# Designing a nanobody against a bacterial glyoxalase

The site on this bacterial glyoxalase poses a mixed chemical problem. Its strands and loops place acidic side chains, which are costly to strip of water, right beside aromatic rings and a proline. A binder has to accommodate both kinds of surface within a small area.

Target sequence: MGQLHHGFNYIELPSTNNAAMKQFYGAAFGWTFEDWGPTYVAIHVAGVDGGFDQESDRKPSDQGSLVILYSDDLLASEASIRSAGAEVSMPAYDFPGGRRFHFKDPSGNELAVWSAKPVMEAEG

Starting nanobody (VHH) sequence: EVQLQASGGGLVQAGGSLRLSCAASRSVSSFLFTGWYRQAPGKQRELVASIRDTGTTYYPDSVKGRFAISRDNAENTVYLQMNSLKPEDTAVYYCNTAYTVSNQFWGQGTQVTVSS

Residues are numbered sequentially along each chain, not by an antibody scheme. All structures and outcomes here are computed rather than measured, so real binding may differ. Each trial mutates the baseline, meaning the best design so far, and is compared with it.

## Trial 1: T100R

Binder Thr100, in CDR3, rests against target Tyr10. Replacing it with arginine is predicted to boost binding, and T100R enters the baseline.

Arg100 forms a salt bridge with target Glu12, and the pose shifts. Binder Phe33 now reaches target Gly37 and binder Gln104 hydrogen-bonds to the backbone of target Asp35, while binder Val101 and Ser102 lose their contacts with target Ala42 and Asp49, respectively. The likely gain is a long cationic side chain reaching an acid that threonine cannot, though the new pose may contribute too.

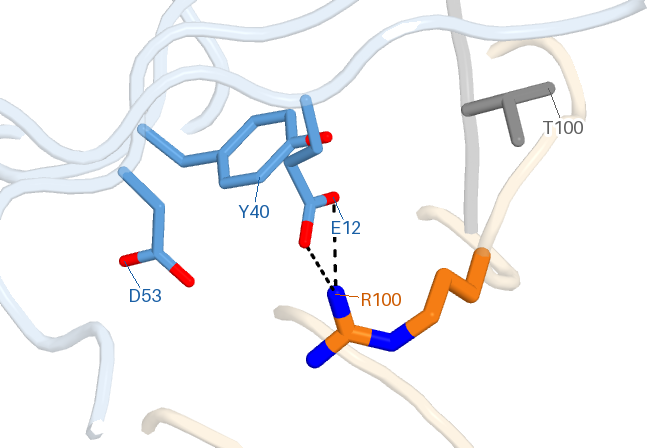
T100R near target Glu12, Tyr40 and Asp53, with the old binder laid onto the new pose; in all close-ups the old side chain is gray, the new one orange and target residues blue. Here and below, any dashes link polar atoms that lie close in one sampled model; the text counts only contacts that most of the models share.

## Trial 2: L32G

In CDR1, binder Leu32 lies against target Trp36 and Tyr40. Glycine here is predicted to diminish binding, so leucine stays.

Gly32 has no lasting contact with the target. Binder Arg100 gains a backbone hydrogen bond to target Tyr10, while Gln104 loses its bond to the target's Asp35 backbone. Removing the leucine probably leaves the aromatic rings without a nonpolar partner.

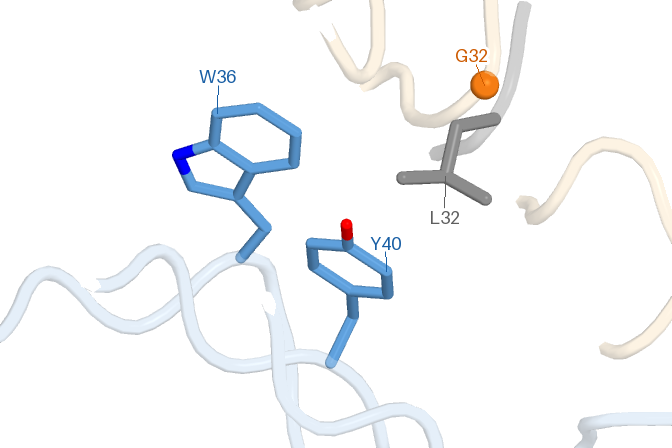
L32G beside target Trp36 and Tyr40.

## Trial 3: R52H and R100Y

Binder Arg52, in CDR2, hydrogen-bonds to target Thr39 and forms salt bridges with Asp53 and Glu55, while binder Arg100 pairs with target Glu12. Changing them to histidine and tyrosine is predicted to be severely damaging, and both arginines are kept.

The variant cannot be placed reliably on the target, so its contacts are unknown. Losing positive charge opposite an acidic surface is a plausible cause, but this trial cannot divide the blame.

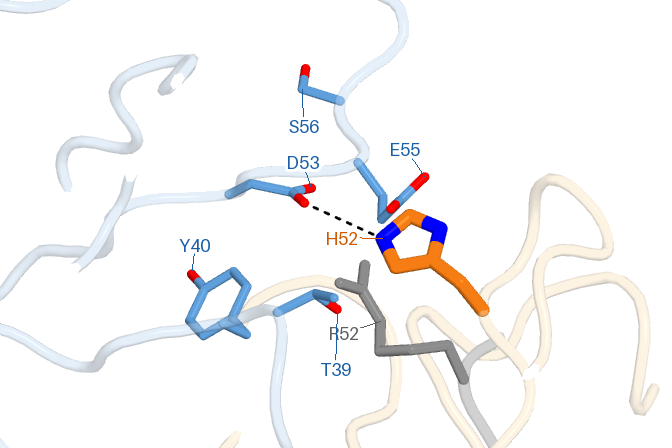
R52H with target Thr39, Tyr40, Asp53, Glu55 and Ser56.

## Trial 4: V101G and S102N

In CDR3, binder Val101 contacts target Tyr10, and binder Ser102 only grazes target Trp36. The pair of mutations is predicted to be tolerated, with no clear gain, and the baseline stands.

Gly101 gives up most of the Tyr10 contact, whereas Asn102 settles against target His44 and Asp49 and hydrogen-bonds to both. Binder Gln104 loses its bond to the target's Asp35 backbone. The gains and losses may simply cancel.

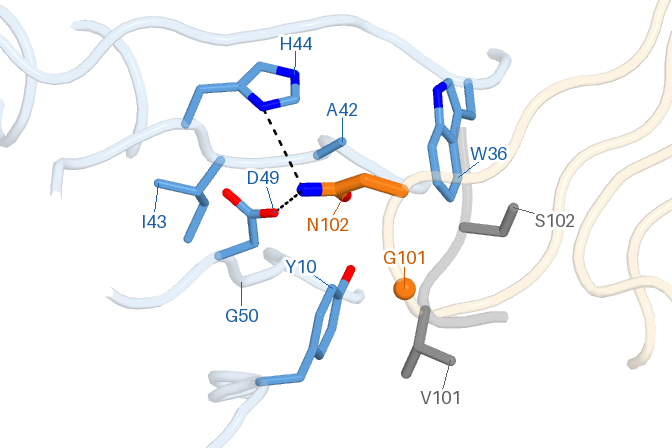
V101G and S102N among target Tyr10, Trp36, Ala42, Ile43, His44, Asp49 and Gly50.

## Trial 5: V28I and F33N

Both positions are in CDR1, where binder Val28 makes no regular target contact and binder Phe33 touches target Trp36 and Gly37. Together the mutations are predicted to be advantageous, and both are carried forward.

Ile28 also stays clear of the target, while Asn33 keeps the Trp36 contact but not the one with Gly37. A smaller, polar residue may sit better beside this target loop, or Ile28 may help shape CDR1. The contacts do not show which mutation matters.

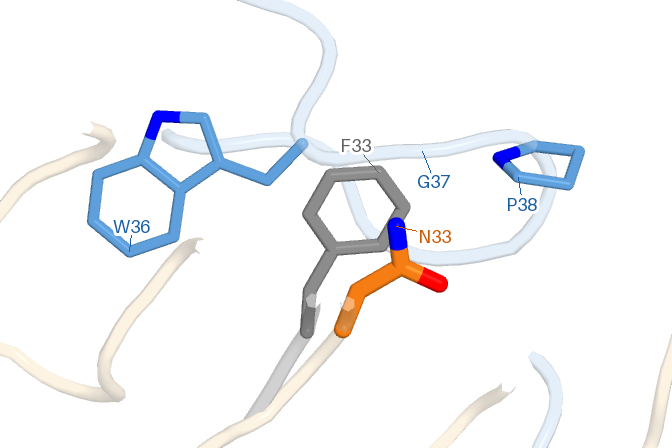
F33N next to target Trp36, Gly37 and Pro38.

## Trial 6: Y58K

Binder Tyr58, in CDR2, leans on target Pro38. Lysine is predicted to leave binding essentially unchanged and is not adopted.

Lys58 touches both Pro38 and Thr39 of the target. Its methylene chain can apparently stand in for the ring, but its charge finds no salt-bridge partner.

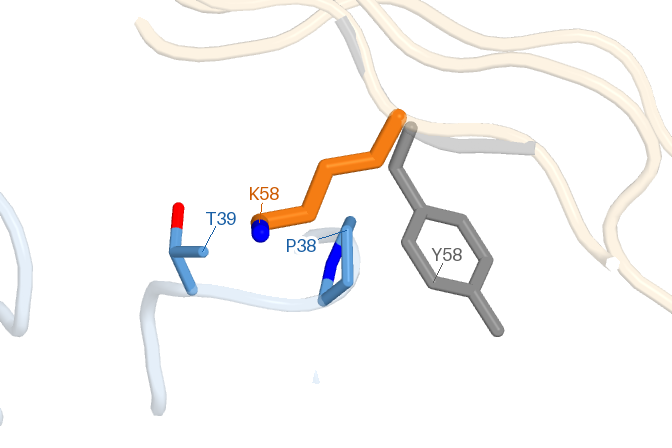
Y58K against target Pro38 and Thr39.

## Trial 7: T56S and Y58K

Binder Thr56, in CDR2, nestles against target Glu55 and hydrogen-bonds to it, while binder Tyr58 contacts target Pro38. The combination is predicted to be neutral, leaving the baseline as it is.

Ser56 keeps the hydrogen bond with less surface contact, and Lys58 again meets target Pro38 and Thr39. Each replacement seems to preserve the useful part of the old side chain.

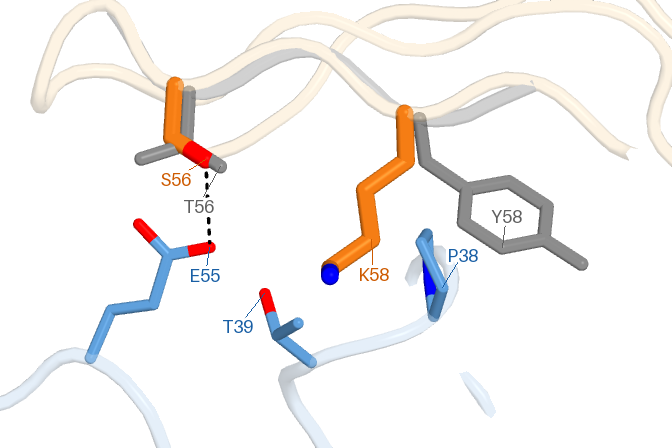
T56S and Y58K with target Pro38, Thr39 and Glu55.

## Trial 8: T56S

Here the only mutation is at binder Thr56, which touches and hydrogen-bonds to target Glu55. Serine alone is predicted to be tolerated without improving binding, so the baseline keeps threonine.

The hydrogen bond survives, suggesting that the hydroxyl does the work and the methyl group adds little.

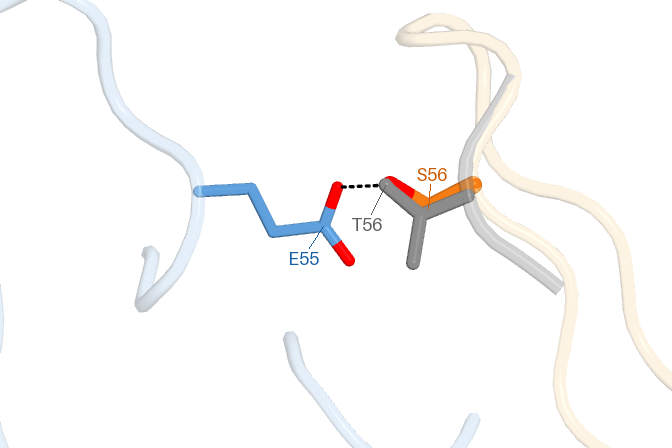
T56S facing target Glu55.

## Trial 9: V101G and S102K

Binder Val101 sits against target Tyr10, and binder Ser102 brushes target Trp36. Glycine and lysine at these positions are predicted to diminish binding, and neither is retained.

Gly101 only skims Tyr10 and Trp36, and Lys102 hardly reaches Trp36. Unlike Asn102 in trial 4, lysine makes no hydrogen bonds to target His44 or Asp49, so perhaps nothing offsets the missing valine. The comparison is imperfect because the baseline has since changed.

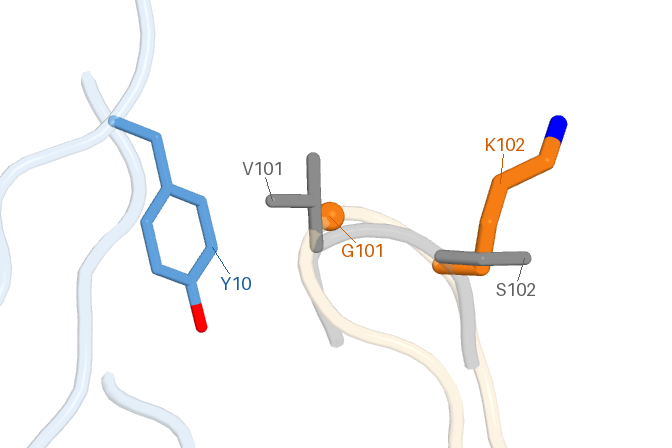
V101G and S102K near target Tyr10.

## Trial 10: T34I and T56S

Binder Thr34, in CDR1, has no persistent target contact, while binder Thr56 touches and hydrogen-bonds to target Glu55. This pairing is predicted to boost binding, and both mutations join the baseline.

Ile34 stays off the target, and Ser56 keeps the hydrogen bond. Since T56S alone is neutral on the same baseline, the gain probably comes from T34I, either by itself or together with the serine. The contacts do not explain it, although isoleucine might support CDR1 through better packing within the nanobody.

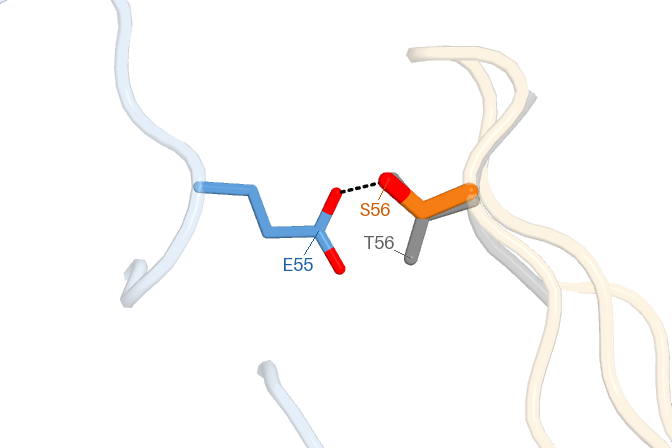
T56S and its neighbor, target Glu55.

## Trial 11: A98G and R100H

In CDR3, binder Ala98 contacts target Trp36, and Arg100 now forms salt bridges with target Glu12 and Asp53. The mutations are predicted to diminish binding sharply, so the baseline is unchanged.

Gly98 scarcely meets Trp36, and His100 offers a hydrogen bond to Glu12 in place of the salt bridges. Binder framework residue Leu47 also loses contact with target Pro38. Histidine, shorter and mostly uncharged, is probably a poor substitute for arginine, but the lost alanine methyl may matter as well.

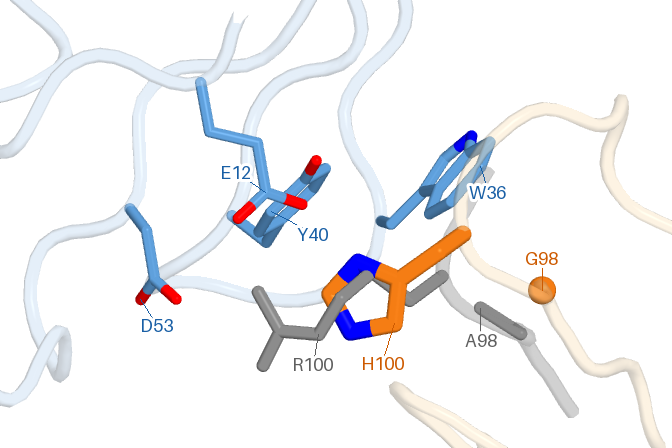
A98G and R100H with target Glu12, Trp36, Tyr40 and Asp53.

## Trial 12: R52T

Binder Arg52 hydrogen-bonds to target Thr39, pairs with Asp53 and lies along Glu55. Threonine in its place is predicted to be highly damaging, and arginine remains.

No dependable binding pose emerges. This single mutation shows how heavily the modelled complex relies on Arg52, presumably because a short, neutral side chain supplies neither its reach nor its charge.

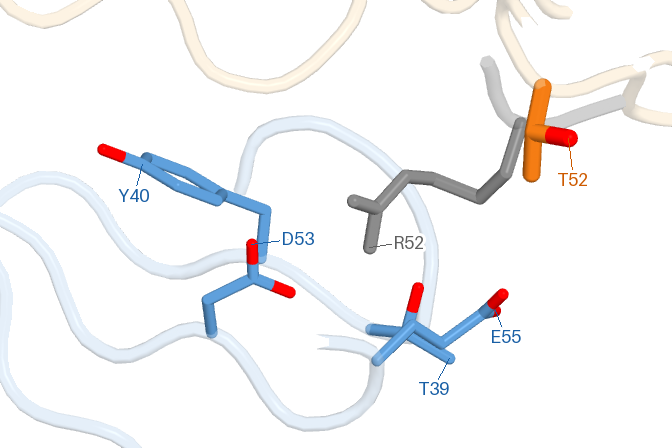
R52T, with the variant laid onto the earlier design's pose, near target Thr39, Tyr40, Asp53 and Glu55.

## Trial 13: N33L

Binder Asn33 rests against target Trp36. A change to leucine is predicted to be damaging and is dropped.

Leu33 touches Trp36 and Gly37, as phenylalanine did. Binder Arg52 gains a salt bridge with target Glu55, while binder Gln104 loses its close packing with target Glu34. Taken with trial 5, this suggests that a small polar side chain suits the position better than a hydrophobic one, even though it touches less of the target.

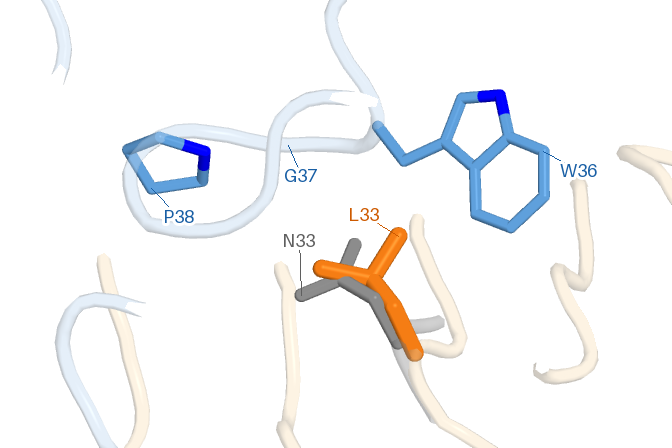
N33L beside target Trp36, Gly37 and Pro38.

## Trial 14: S50K and T54V

In CDR2, binder Ser50 lightly touches target Pro38, and binder Thr54 hydrogen-bonds to target Glu55. Lysine and valine here are predicted to diminish binding greatly, and both are discarded.

Lys50 presses against target Gly37 with no acidic partner, and Val54 contacts Glu55 but cannot hydrogen-bond to it. Binder Asn33 gains a hydrogen bond to the target's Trp36 backbone and Arg52 a salt bridge with Glu55, while Gln104 packs less well against target Glu34. Either a crowded, unpaired lysine or the missing hydroxyl could account for the result.

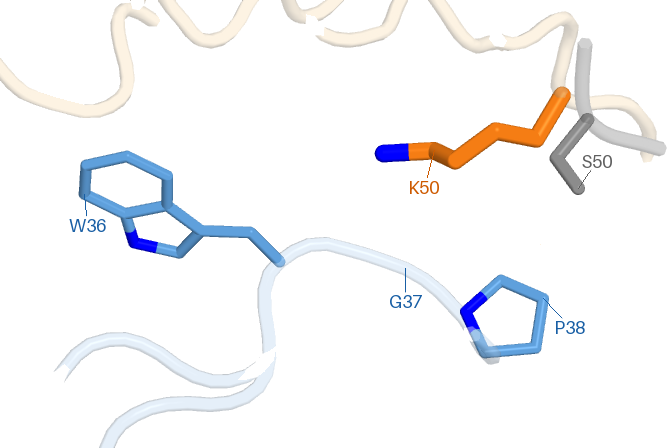
S50K alongside target Trp36, Gly37 and Pro38.

## Trial 15: S56Y and Q104Y

Binder Ser56 hydrogen-bonds to target Glu55. Binder Gln104, in CDR3, lies against target Glu34 and Trp36 and hydrogen-bonds to Glu34 and the Asp35 backbone. Tyrosine at both positions is predicted to be very damaging, so the baseline holds.

Tyr56 touches target Thr39 and Glu55, and Tyr104 touches Glu34 and Trp36, but the hydrogen bonds at both positions are gone. The rings likely cover polar groups without satisfying them, though their separate effects are unknown.

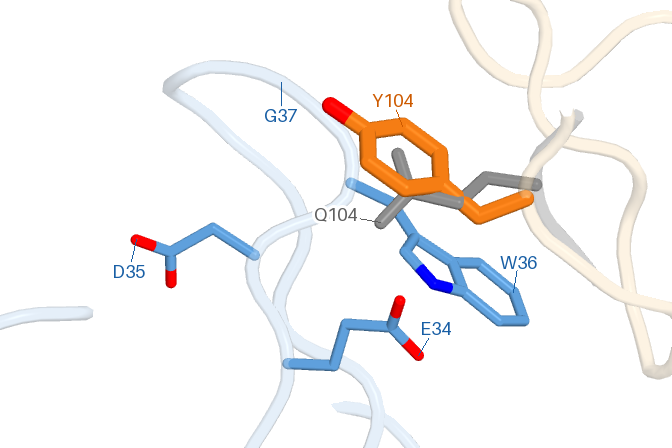
Q104Y with target Glu34, Asp35, Trp36 and Gly37.

## Trial 16: Q104R

Binder Gln104 contacts target Glu34 and Trp36, with hydrogen bonds to Glu34 and the Asp35 backbone. Arginine is predicted to diminish binding, and glutamine is kept.

Arg104 preserves the packing and the backbone bond and forms a salt bridge with Glu34, so the contacts do not explain the loss. The compact, neutral amide may simply fit this spot better.

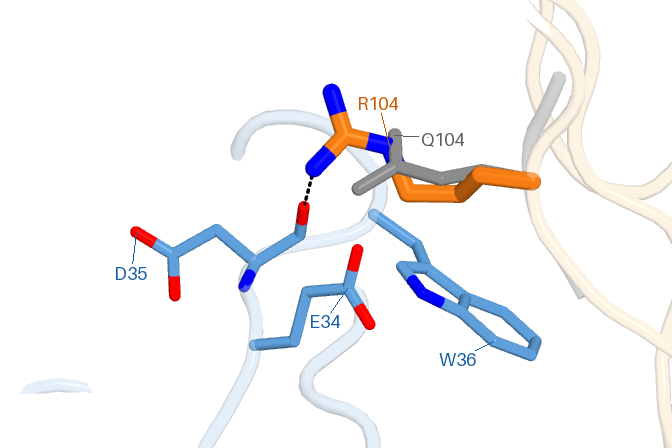
Q104R against target Glu34, Asp35 and Trp36.

## The resulting design

The best design is the baseline from trial 10, carrying V28I, F33N, T34I, T56S and T100R. Its interface is modelled with confidence, and it is predicted to bind far better than the starting nanobody.

Final sequence: EVQLQASGGGLVQAGGSLRLSCAASRSISSFLNIGWYRQAPGKQRELVASIRDTGSTYYPDSVKGRFAISRDNAENTVYLQMNSLKPEDTAVYYCNTAYRVSNQFWGQGTQVTVSS

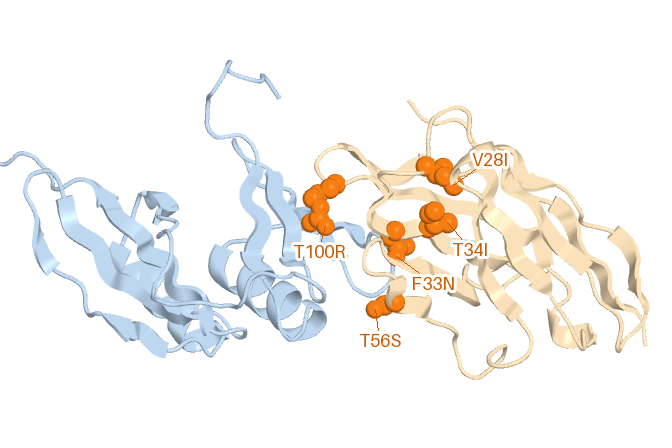
The whole final complex, with the target pale blue, the binder pale orange and the side chains that differ from the start shown as orange spheres.

## What this target wants from a binder

The predictions favor arginines at binder positions 52 and 100, reaching target Asp53 and Glu12, with the clearest evidence for Arg52. They also favor nonpolar contact with the target's rings, above all binder Leu32 against Trp36 and Tyr40. Binder Ala98 on Trp36 and Val101 on Tyr10 appear to add to this, though neither is tested alone.

Around these anchors, the favored binder side chains are modest in size and polar: hydroxyls at 54 and 56 for target Glu55, asparagine at 33 beside Trp36, and glutamine at 104 for Glu34 and the Asp35 backbone. Position 58 accepts tyrosine or lysine over target Pro38, and isoleucine at 34 seems to help indirectly.

The predictions argue against replacing the arginines with shorter, neutral residues, stripping side chains from the aromatic patch, and trading hydrogen bonds for bulk. Nor do they reward positive charge everywhere on this acidic site: the lysines tried find no salt-bridge partner, and arginine at 104 is disfavored even though it finds one.